Substitutions in a nanobody against Kangiella phosphoglycerate mutase

The target is phosphoglycerate mutase from Kangiella: MRRLITATVCLATMVLSPKVMALDEKSGCNDYDVFVLRHLEKANDGTRDPSLNSIGKKNAKTLAALPIIKEASHSFYTPYKRTYETLEFIDTEKSVYDPMQTEKLVRKIKDQHCGETVLVVGHSNTVPAIIKALGGSFDIRYAGQKLSSDPVIMLNEKDYGSVFRVTFHNERIHQQLYHINSSSEQTRKKR

The starting nanobody, numbered sequentially along its chain, is: EVQLVESGGGLVQPGGSLTLSCAASGFRVRISRMAWYRQAPGKKRELVAYIRGRSYTKYMDSVKGRFTISRDNAKNSVYLQMNSLRAEDTAVYYCAKASPTASNPREEEFEYWGQGTLVTVSS

Predicted starting complex, target first:
Amino acid sequence: MRRLITATVCLATMVLSPKVMALDEKSGCNDYDVFVLRHLEKANDGTRDPSLNSIGKKNAKTLAALPIIKEASHSFYTPYKRTYETLEFIDTEKSVYDPMQTEKLVRKIKDQHCGETVLVVGHSNTVPAIIKALGGSFDIRYAGQKLSSDPVIMLNEKDYGSVFRVTFHNERIHQQLYHINSSSEQTRKKR
Amino acid sequence: EVQLVESGGGLVQPGGSLTLSCAASGFRVRISRMAWYRQAPGKKRELVAYIRGRSYTKYMDSVKGRFTISRDNAKNSVYLQMNSLRAEDTAVYYCAKASPTASNPREEEFEYWGQGTLVTVSS
């Protein structure tokens, strides 16, 4: 009779465990799904805290209508009108975050929103940092050469409507990019 | 106005099954932090099951594998499927909604409660 075999079978604990452990302990976040975007089109009214313009308000409705966005259960904005207004039609609870404290935001997402789909609205200079802090990257290749992946990256000042997605699932990071149509302002400019 | 209405309680034999329902109004269960609590006579109220977000659930140890919390977003309802019922599961079961402040809210962070539904497990 093998005590070792019996102990292993009965024990199904530390070896495979409830190590399992990991599932039952709820320690650390092993599943997050985060959409990150810059605020939508803003007014050029000379103020420090402009609202969205008419195009931005239209695109906020378009954003909220996307099926992948409708899965969100929480969203984050900065203390600026344009980021909050980007979320106006999003059916979630909403929390403010400090755009200068990216790591604190990411920790809050992992601690309080593990297993959720979350939407984050930021600014041209903060969106890439948030994506990187979530485990995403901006790998750039030119003529077959890989450029450094660690420069400080900003979105183009005219880039509106790019929606970045970073997911962590089964110990793997996946990234996707979506774009909402922002056609009416650009169409008028072509004329 | 937030309302929670539980149903589905009753008398059941040990080993039996019941499904509790919680019909919600005044808010969306899809985006909410929802729980089932229970209180047996003479005992403190205790968390039974919790659900939030896309797929996060949590259960008290004594009900794991026997109870399942779920929701139907179209009906704006939360359910507790209770299988392999035991005498110790006898209690009033409450549906509750928490504010969105933490991943695992404490009982005092649950702001809205139903009236409860009695489950009696007796031979």
């Amino acid at each position: 009779m093998r005590r070792l075999i019996t102990a292993t079978v009965c024990l199904a604990t530390m070896v495979l465990s409830p190590k399992v452990m990991a599932l039952d302990e709820k320690s650390g976040c092993n599943d997050y799904d985060v959409f990150v975007l810059r605020h939508l089109e803003k007014a050029n009214d000379g103020t420090r805290d402009p609202s969205l313009n008419s195009i931005g308000k239209k695109n906020a409705k378009t954003l909220a209508a996307l099926p992948i966005i409708k899965e969100a259960s929480h969203s984050f904005y900065t203390p600026y009108k344009r980021t909050y207004e980007t979320l106006e039609f999003i059916d979630t609870e909403k929390s403010v975050y400090d755009p200068m404290q990216t790591e604190k935001l990411v920790r809050k997402i992992k601690d309080q929103h593990c297993g959720e789909t979350v939407l984050v609205v930021g600014h041209s200079n903060t969106v890439p940092a948030i994506i990187k802090a979530l485990g995403g990257s901006f790998d750039i290749r030119y003529a077959g050469q890989k450029l450094s992946s660690d420069p400080v990256i900003m979105l183009n000042e005219k880039d509106y409507g790019s929606v970045f997605r970073v997911t962590f699932h089964n110990e793997r990071i996946h990234q996707q990019l979506y774009h909402i149509n922002s056609s009416s302002e650009q169409t008028r400019k072509k004329r | 106005e937030v309302q929670l209405v539980e149903s589905g309680g009753g008398l059941v034999q040990p080993g039996g099954s019941l499904t509790l329902s919680c019909a919600a109004s005044g808010f969306r269960v899809r985006i909410s932090r929802m729980a089932w609590y229970r209180q047996a006579p003479g005992k403190k109220r205790e968390l039974v099951a919790y659900i939030r977000g896309r797929s996060y659930t949590k259960y008290m140890d004594s009900v794991k594998g026997r109870f399942t919390i779920s929701r139907d977003n179209a009906k704006n309802s939360v359910y507790l499927q209770m299988n392999s019922l035991r005498a110790e599961d006898t209690a009033v079961y409450y549906c509750a909604k928490a504010s969105p402040t933490a991943s695992n809210p404490r009982e005092e962070e649950f702001e809205y409660w139903g009236q409860g539904t009695l489950v009696t497990v007796s031979s």

The site is rich in acidic side chains and accessible backbone, and takes in target Asp31, Asp33, Lys70 to His74, Asp91 to Glu93, and Asp111 to Thr117. All three CDRs reach it, with binder Arg54 forming salt bridges to target Asp31 and Asp33. Nothing here is measured: the structures are predictions, and each outcome rests on a computed score for the interface. The best design so far serves as the template for the next.

The first substitution is G53K in CDR2, where the glycine grazes target Ser73, Gly115 and Glu116. The design ranks lower and is dropped. It cannot be placed reliably on the target, perhaps because there is no room for a long side chain.

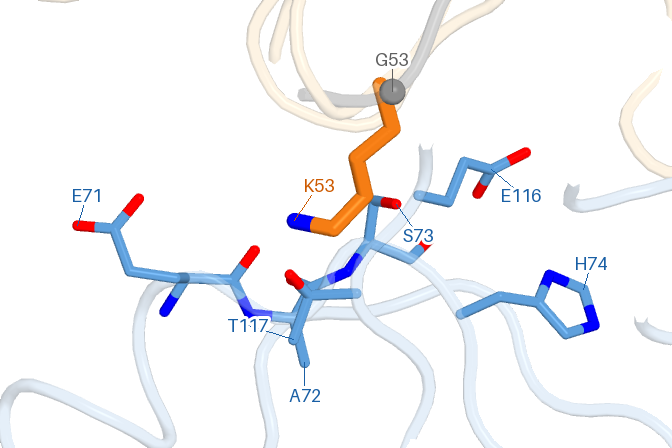
G53K on the template's pose, with the old residue gray, the new one orange, and target residues including Ser73 and Glu116 blue. Each close-up shows one of several predicted models, with close polar atoms joined by dashes; the text follows the consensus of the predictions, so the two can differ.

R33K alters a CDR1 arginine that hydrogen-bonds to target His113 and the Gln112 backbone and pairs with Glu116. This ranks far higher and becomes the template. Lys33 keeps only the backbone bond, while binder Tyr56 gains packing against target Gly115 and binder Ser103 trades target Gln112 for a side-chain bond with Asp111. The smaller cation may let neighbouring loops settle, though the contacts alone do not explain so large a gain.

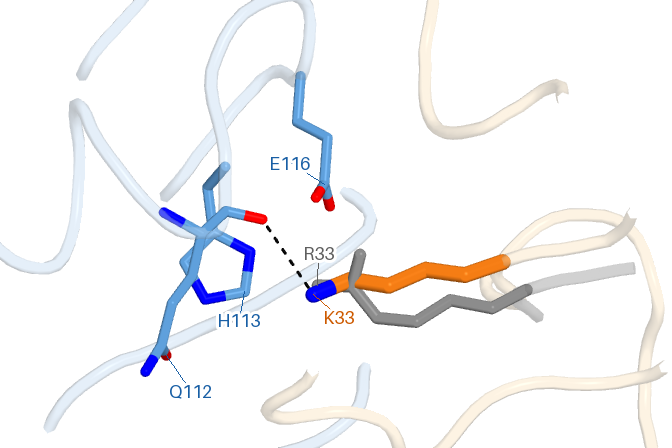
R33K beside target Gln112, His113 and Glu116.

S55N replaces a CDR2 serine lying lightly against target Asp31 and Gly115. The ranking hardly moves, so the template stays. Asn55 merely brushes Gly115, apparently exchanging one marginal contact for another.

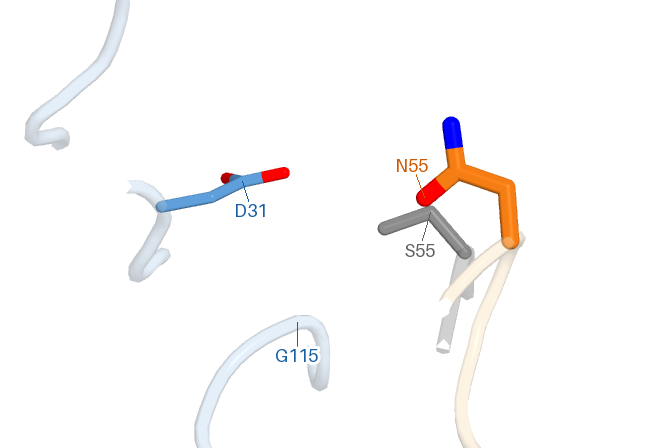
S55N with target Asp31 and Gly115.

T57I changes a CDR2 threonine that has no steady hold on the target. It is superior by the score and is carried forward. Ile57 also stays clear, and binder Tyr56 loses its packing on target Gly115, so any benefit is probably indirect, perhaps through loop conformation.

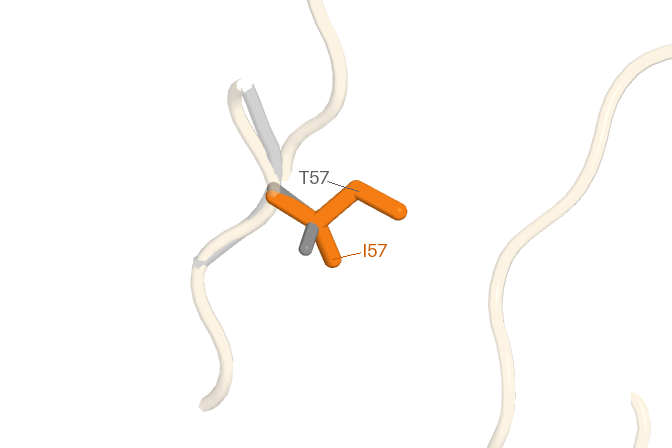
T57I, with no target residue near enough to draw.

The next design combines I31Q, A102V and S103Y. Binder Ile31 rests against target Ser73 and Thr92, while in CDR3 Ala102 skims target Gln112, and Ser103 now only skims Asp111 and Gln112. The combination ranks far lower. In a shifted pose, Gln31 hydrogen-bonds to target Glu71 and Thr117 and Tyr103 lies against Asp111 and Cys114, but binder Arg30 loses its salt bridge to target Asp91. The new contacts seem a poor trade, though no single substitution can be blamed.

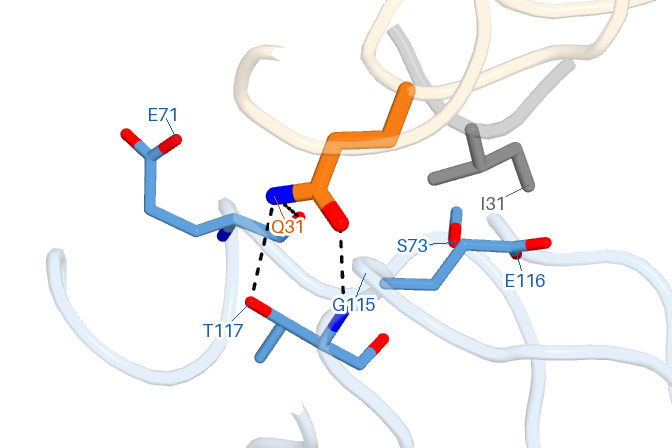
I31Q near target Glu71, Ser73 and Thr117, with the template laid onto the new pose.

E111D shortens a CDR3 glutamate with no lasting target contact. The result is level with the template, which is retained. The aspartate keeps the charge and likewise finds no partner.

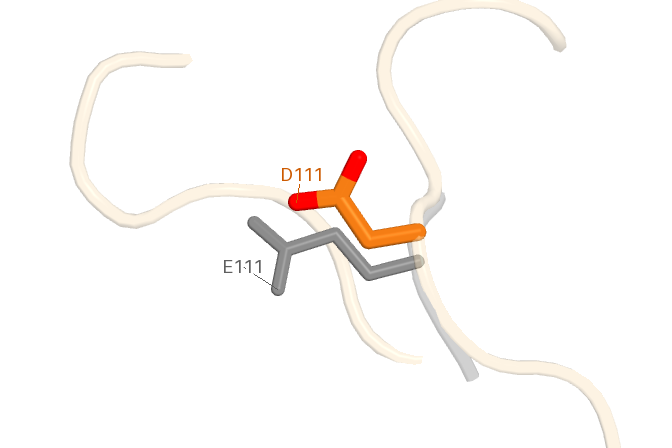
E111D, with no target residue within drawing range.

R52W, S55K and T101N come together. In the template, binder Arg52 hydrogen-bonds to the backbone of target Gln112 and Cys114, Ser55 to target Asp31 and Gly115, and Thr101, through its own backbone, to target Gln112. The design is far inferior by the score. No dependable pose emerges; a bulky indole replacing a flexible hydrogen-bond donor is one possible cause among several.

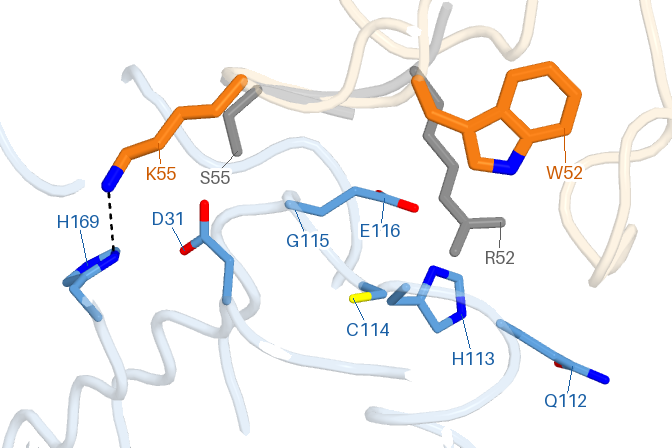
R52W and S55K among target Asp31 and Gln112 to Glu116.

R30S removes a CDR1 arginine that forms a salt bridge with target Asp91 and hydrogen-bonds to the backbone of Lys70, Ala72 and Asp91. It ranks far lower. Ser30 holds nothing steadily, binder Arg28 switches from target Asp91 to the Lys70 backbone, and binder Ile31 lifts off target Thr92. Serine is presumably too short to replace a guanidinium that ties separate stretches of chain together.

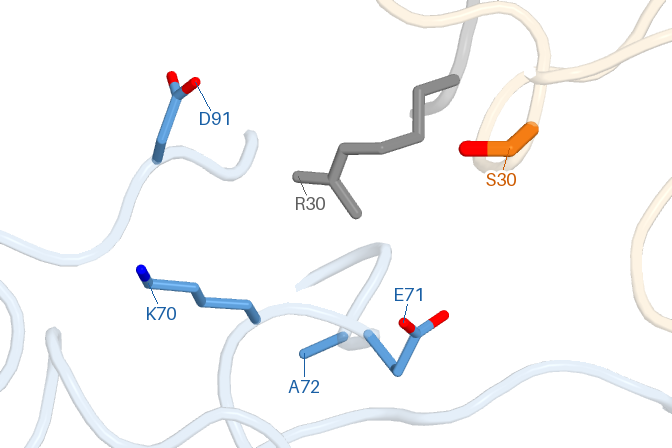
R30S with target Lys70, Glu71, Ala72 and Asp91.

R28S makes the same exchange at a nearby arginine, also paired with target Asp91. Here the score is essentially unchanged, and the template stands. Ser28 loses the salt bridge, which suggests that it is dispensable while binder Arg30 engages the same aspartate.

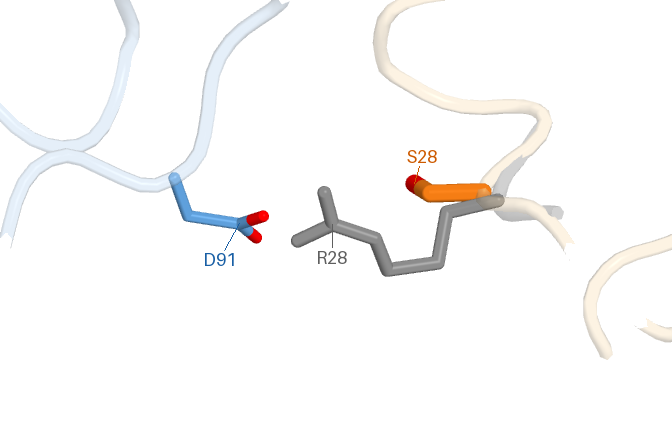
R28S beside target Asp91.

K33Y, R52L and G53H all face one target loop: Lys33 bonds to its backbone at Gln112, Arg52 at Gln112 and Cys114, and Gly53 grazes Gly115 and Glu116. Together they rank far lower. The pose is uncertain, and lost positive charge or added bulk could each be responsible.

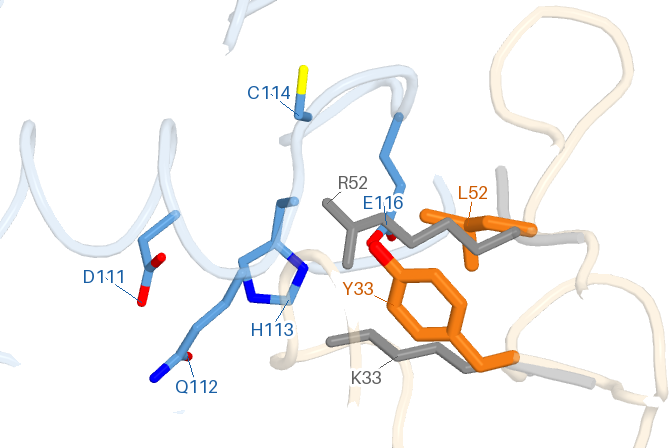
R52L and K33Y on the template's pose, by target Asp111 to Cys114 and Glu116.

R52T alters Arg52 alone, with its bonds to the target backbone at Gln112 and Cys114. This design is inferior by the score. Thr52 only brushes target Cys114 to Glu116, and binder Ser55 loses its hydrogen bonds, although binder Lys33 gains a salt bridge to target Glu116. Threonine probably cannot reach the carbonyls that arginine serves.

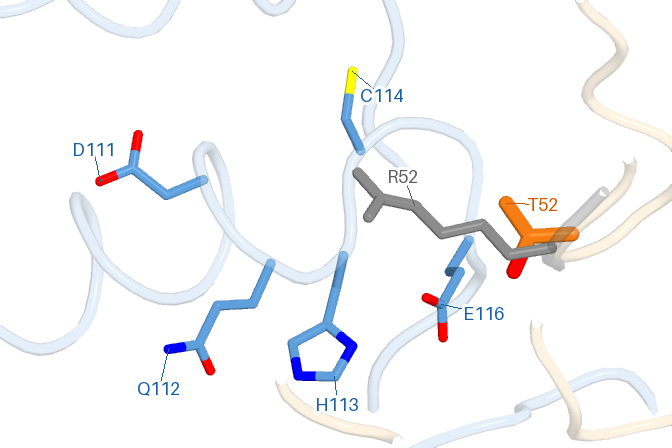
R52T facing target Asp111 to Cys114 and Glu116.

S103N enlarges the CDR3 serine that skims target Asp111 and Gln112. The design ranks far below the template. Asn103 presses against Gln112, but binder Thr101 loses its backbone bond to that residue and binder Tyr56 leaves target Cys114. As may also be true of tyrosine here, extra bulk seems to displace neighbouring contacts.

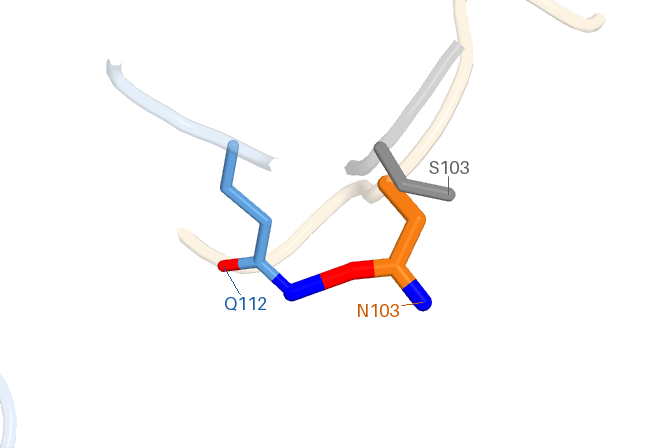
S103N at target Gln112, with the template laid onto the new pose.

R30L puts leucine in place of the arginine that holds target Lys70, Ala72 and Asp91. By the score it is far inferior. Leu30 makes no stable contact, and binder Arg28 and Ile31 respond as they do to serine. Hydrophobic bulk appears to be no substitute for charge and hydrogen-bond donors.

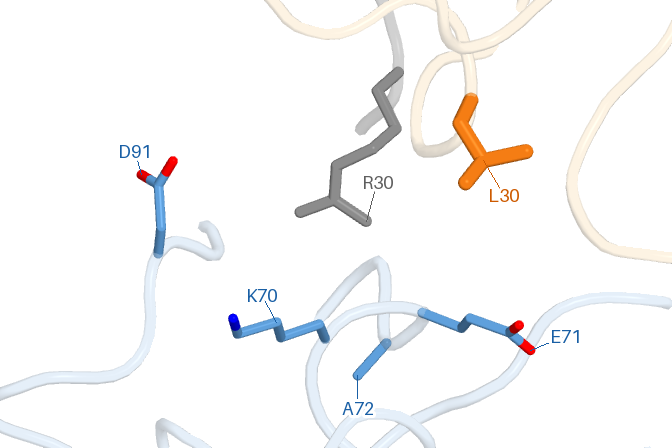
R30L with target Lys70, Glu71, Ala72 and Asp91.

Y56H swaps the CDR2 ring that lies against target Cys114. It ranks far lower. His56 only grazes target Cys114 and Gly115, and binder Ser55 and Thr101 lose hydrogen bonds, though binder Lys33 pairs with target Glu116. The larger ring may be what keeps this edge of the interface seated.

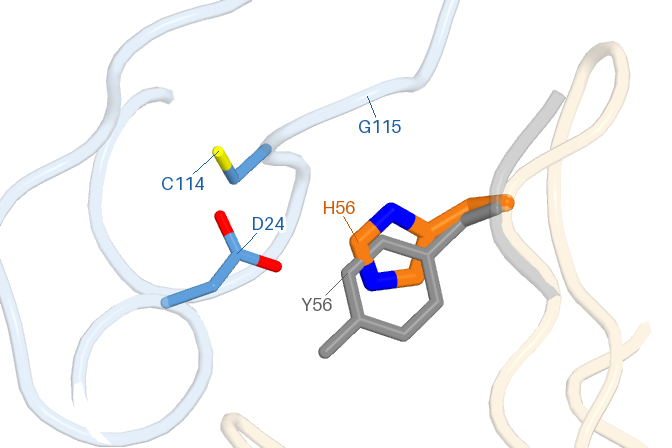
Y56H near target Asp24, Cys114 and Gly115, with the template laid onto the new pose.

I31F introduces an aromatic ring where isoleucine packs against target Ser73 and Thr92. The ranking falls far lower, and no trustworthy pose is found. A snug space suited to a compact aliphatic side chain would fit both this and the design containing Gln31.

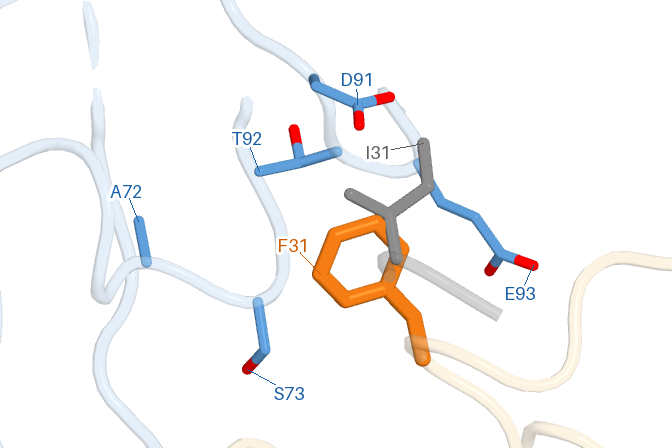
I31F among target Ala72, Ser73 and Asp91 to Glu93.

R28S and S55N return, together with K58I. Binder Arg28 pairs with target Asp91, Ser55 bonds to target Asp31 and Gly115, and Lys58 in CDR2 has no steady partner. The design ranks higher and becomes the template. None of the new residues holds the target, while binder Tyr56 adds packing on target Gly115 and binder Arg52 releases the target Gln112 backbone. R28S and S55N are each neutral alone, which hints at K58I, but S55N was tried on an earlier template and the combination itself may matter.

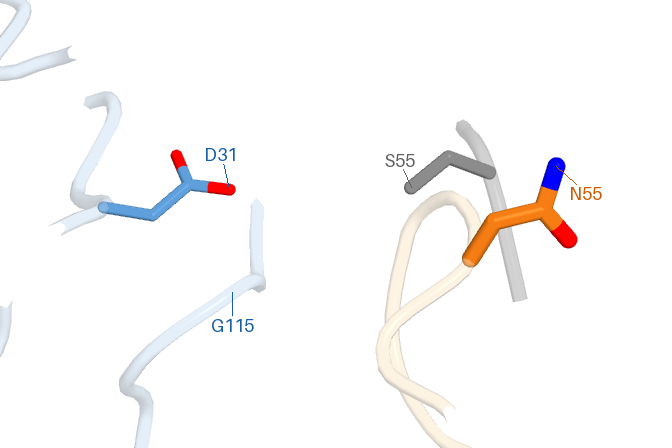
S55N beside target Asp31 and Gly115.

R30D, R52W and R106Y follow. Binder Arg30 holds target Lys70, Ala72 and Asp91, Arg52 bonds to the target Cys114 backbone and leans on Glu116, and Arg106 in CDR3 has no stable contact. The design ranks far lower and lacks a reliable pose. An aspartate near target Asp91 is likely to be repelled, though the three effects cannot be separated.

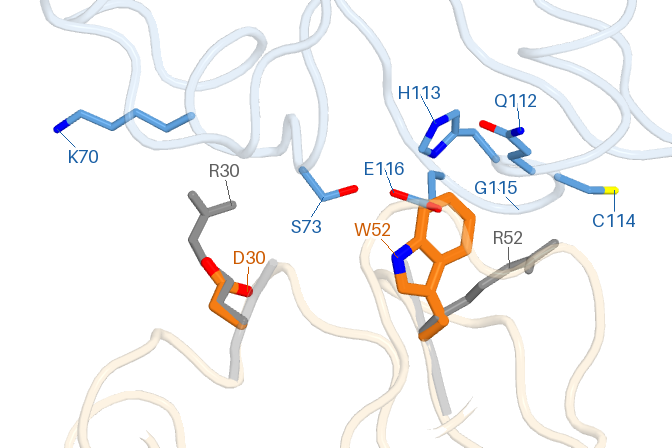
R52W and R30D on the template's pose, near target Lys70, Ser73 and Gln112 to Glu116.

The best design carries R28S, R33K, S55N, T57I and K58I, ranks far higher than the start, and has a confidently predicted interface: EVQLVESGGGLVQPGGSLTLSCAASGFSVRISKMAWYRQAPGKKRELVAYIRGRNYIIYMDSVKGRFTISRDNAKNSVYLQMNSLRAEDTAVYYCAKASPTASNPREEEFEYWGQGTLVTVSS

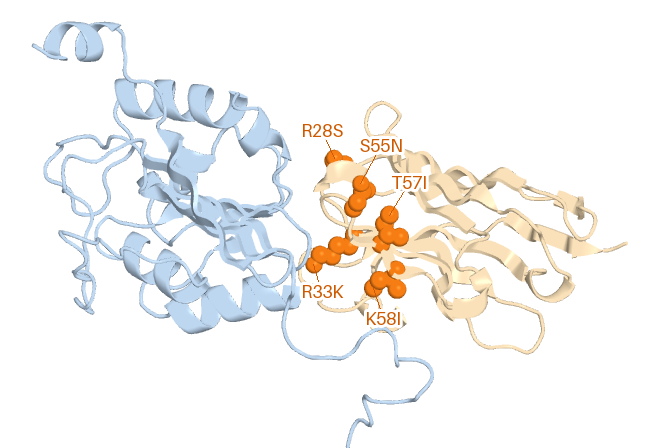
The final complex, with the target pale blue, the binder pale orange, and side chains that differ from the start as orange spheres.

The predictions favor long, positively charged hydrogen-bond donors that meet this target's carboxylates and backbone. Binder Arg30 holds target Lys70, Ala72 and Asp91, binder Arg52 reaches target Cys114, and binder position 33 does better with lysine than arginine against target Gln112 and Glu116. Binder Arg54 engages target Asp31, Asp33 and Gly115 to Thr117, although it is never varied. Around these, the binder does best with aliphatic Ile31 against target Ser73 and Thr92, Tyr56 against target Cys114 and Gly115, and a small Ser103 that preserves the bond from its neighbour Thr101 to target Gln112.

Binder positions 28 and 55 tolerate the small polar replacements tried, and isoleucines at 57 and 58 accompany gains without steady target contact. The changes to avoid, by these predictions, are removing Arg30 or Arg52, shrinking Tyr56, and adding bulk at binder positions 31, 53 or 103.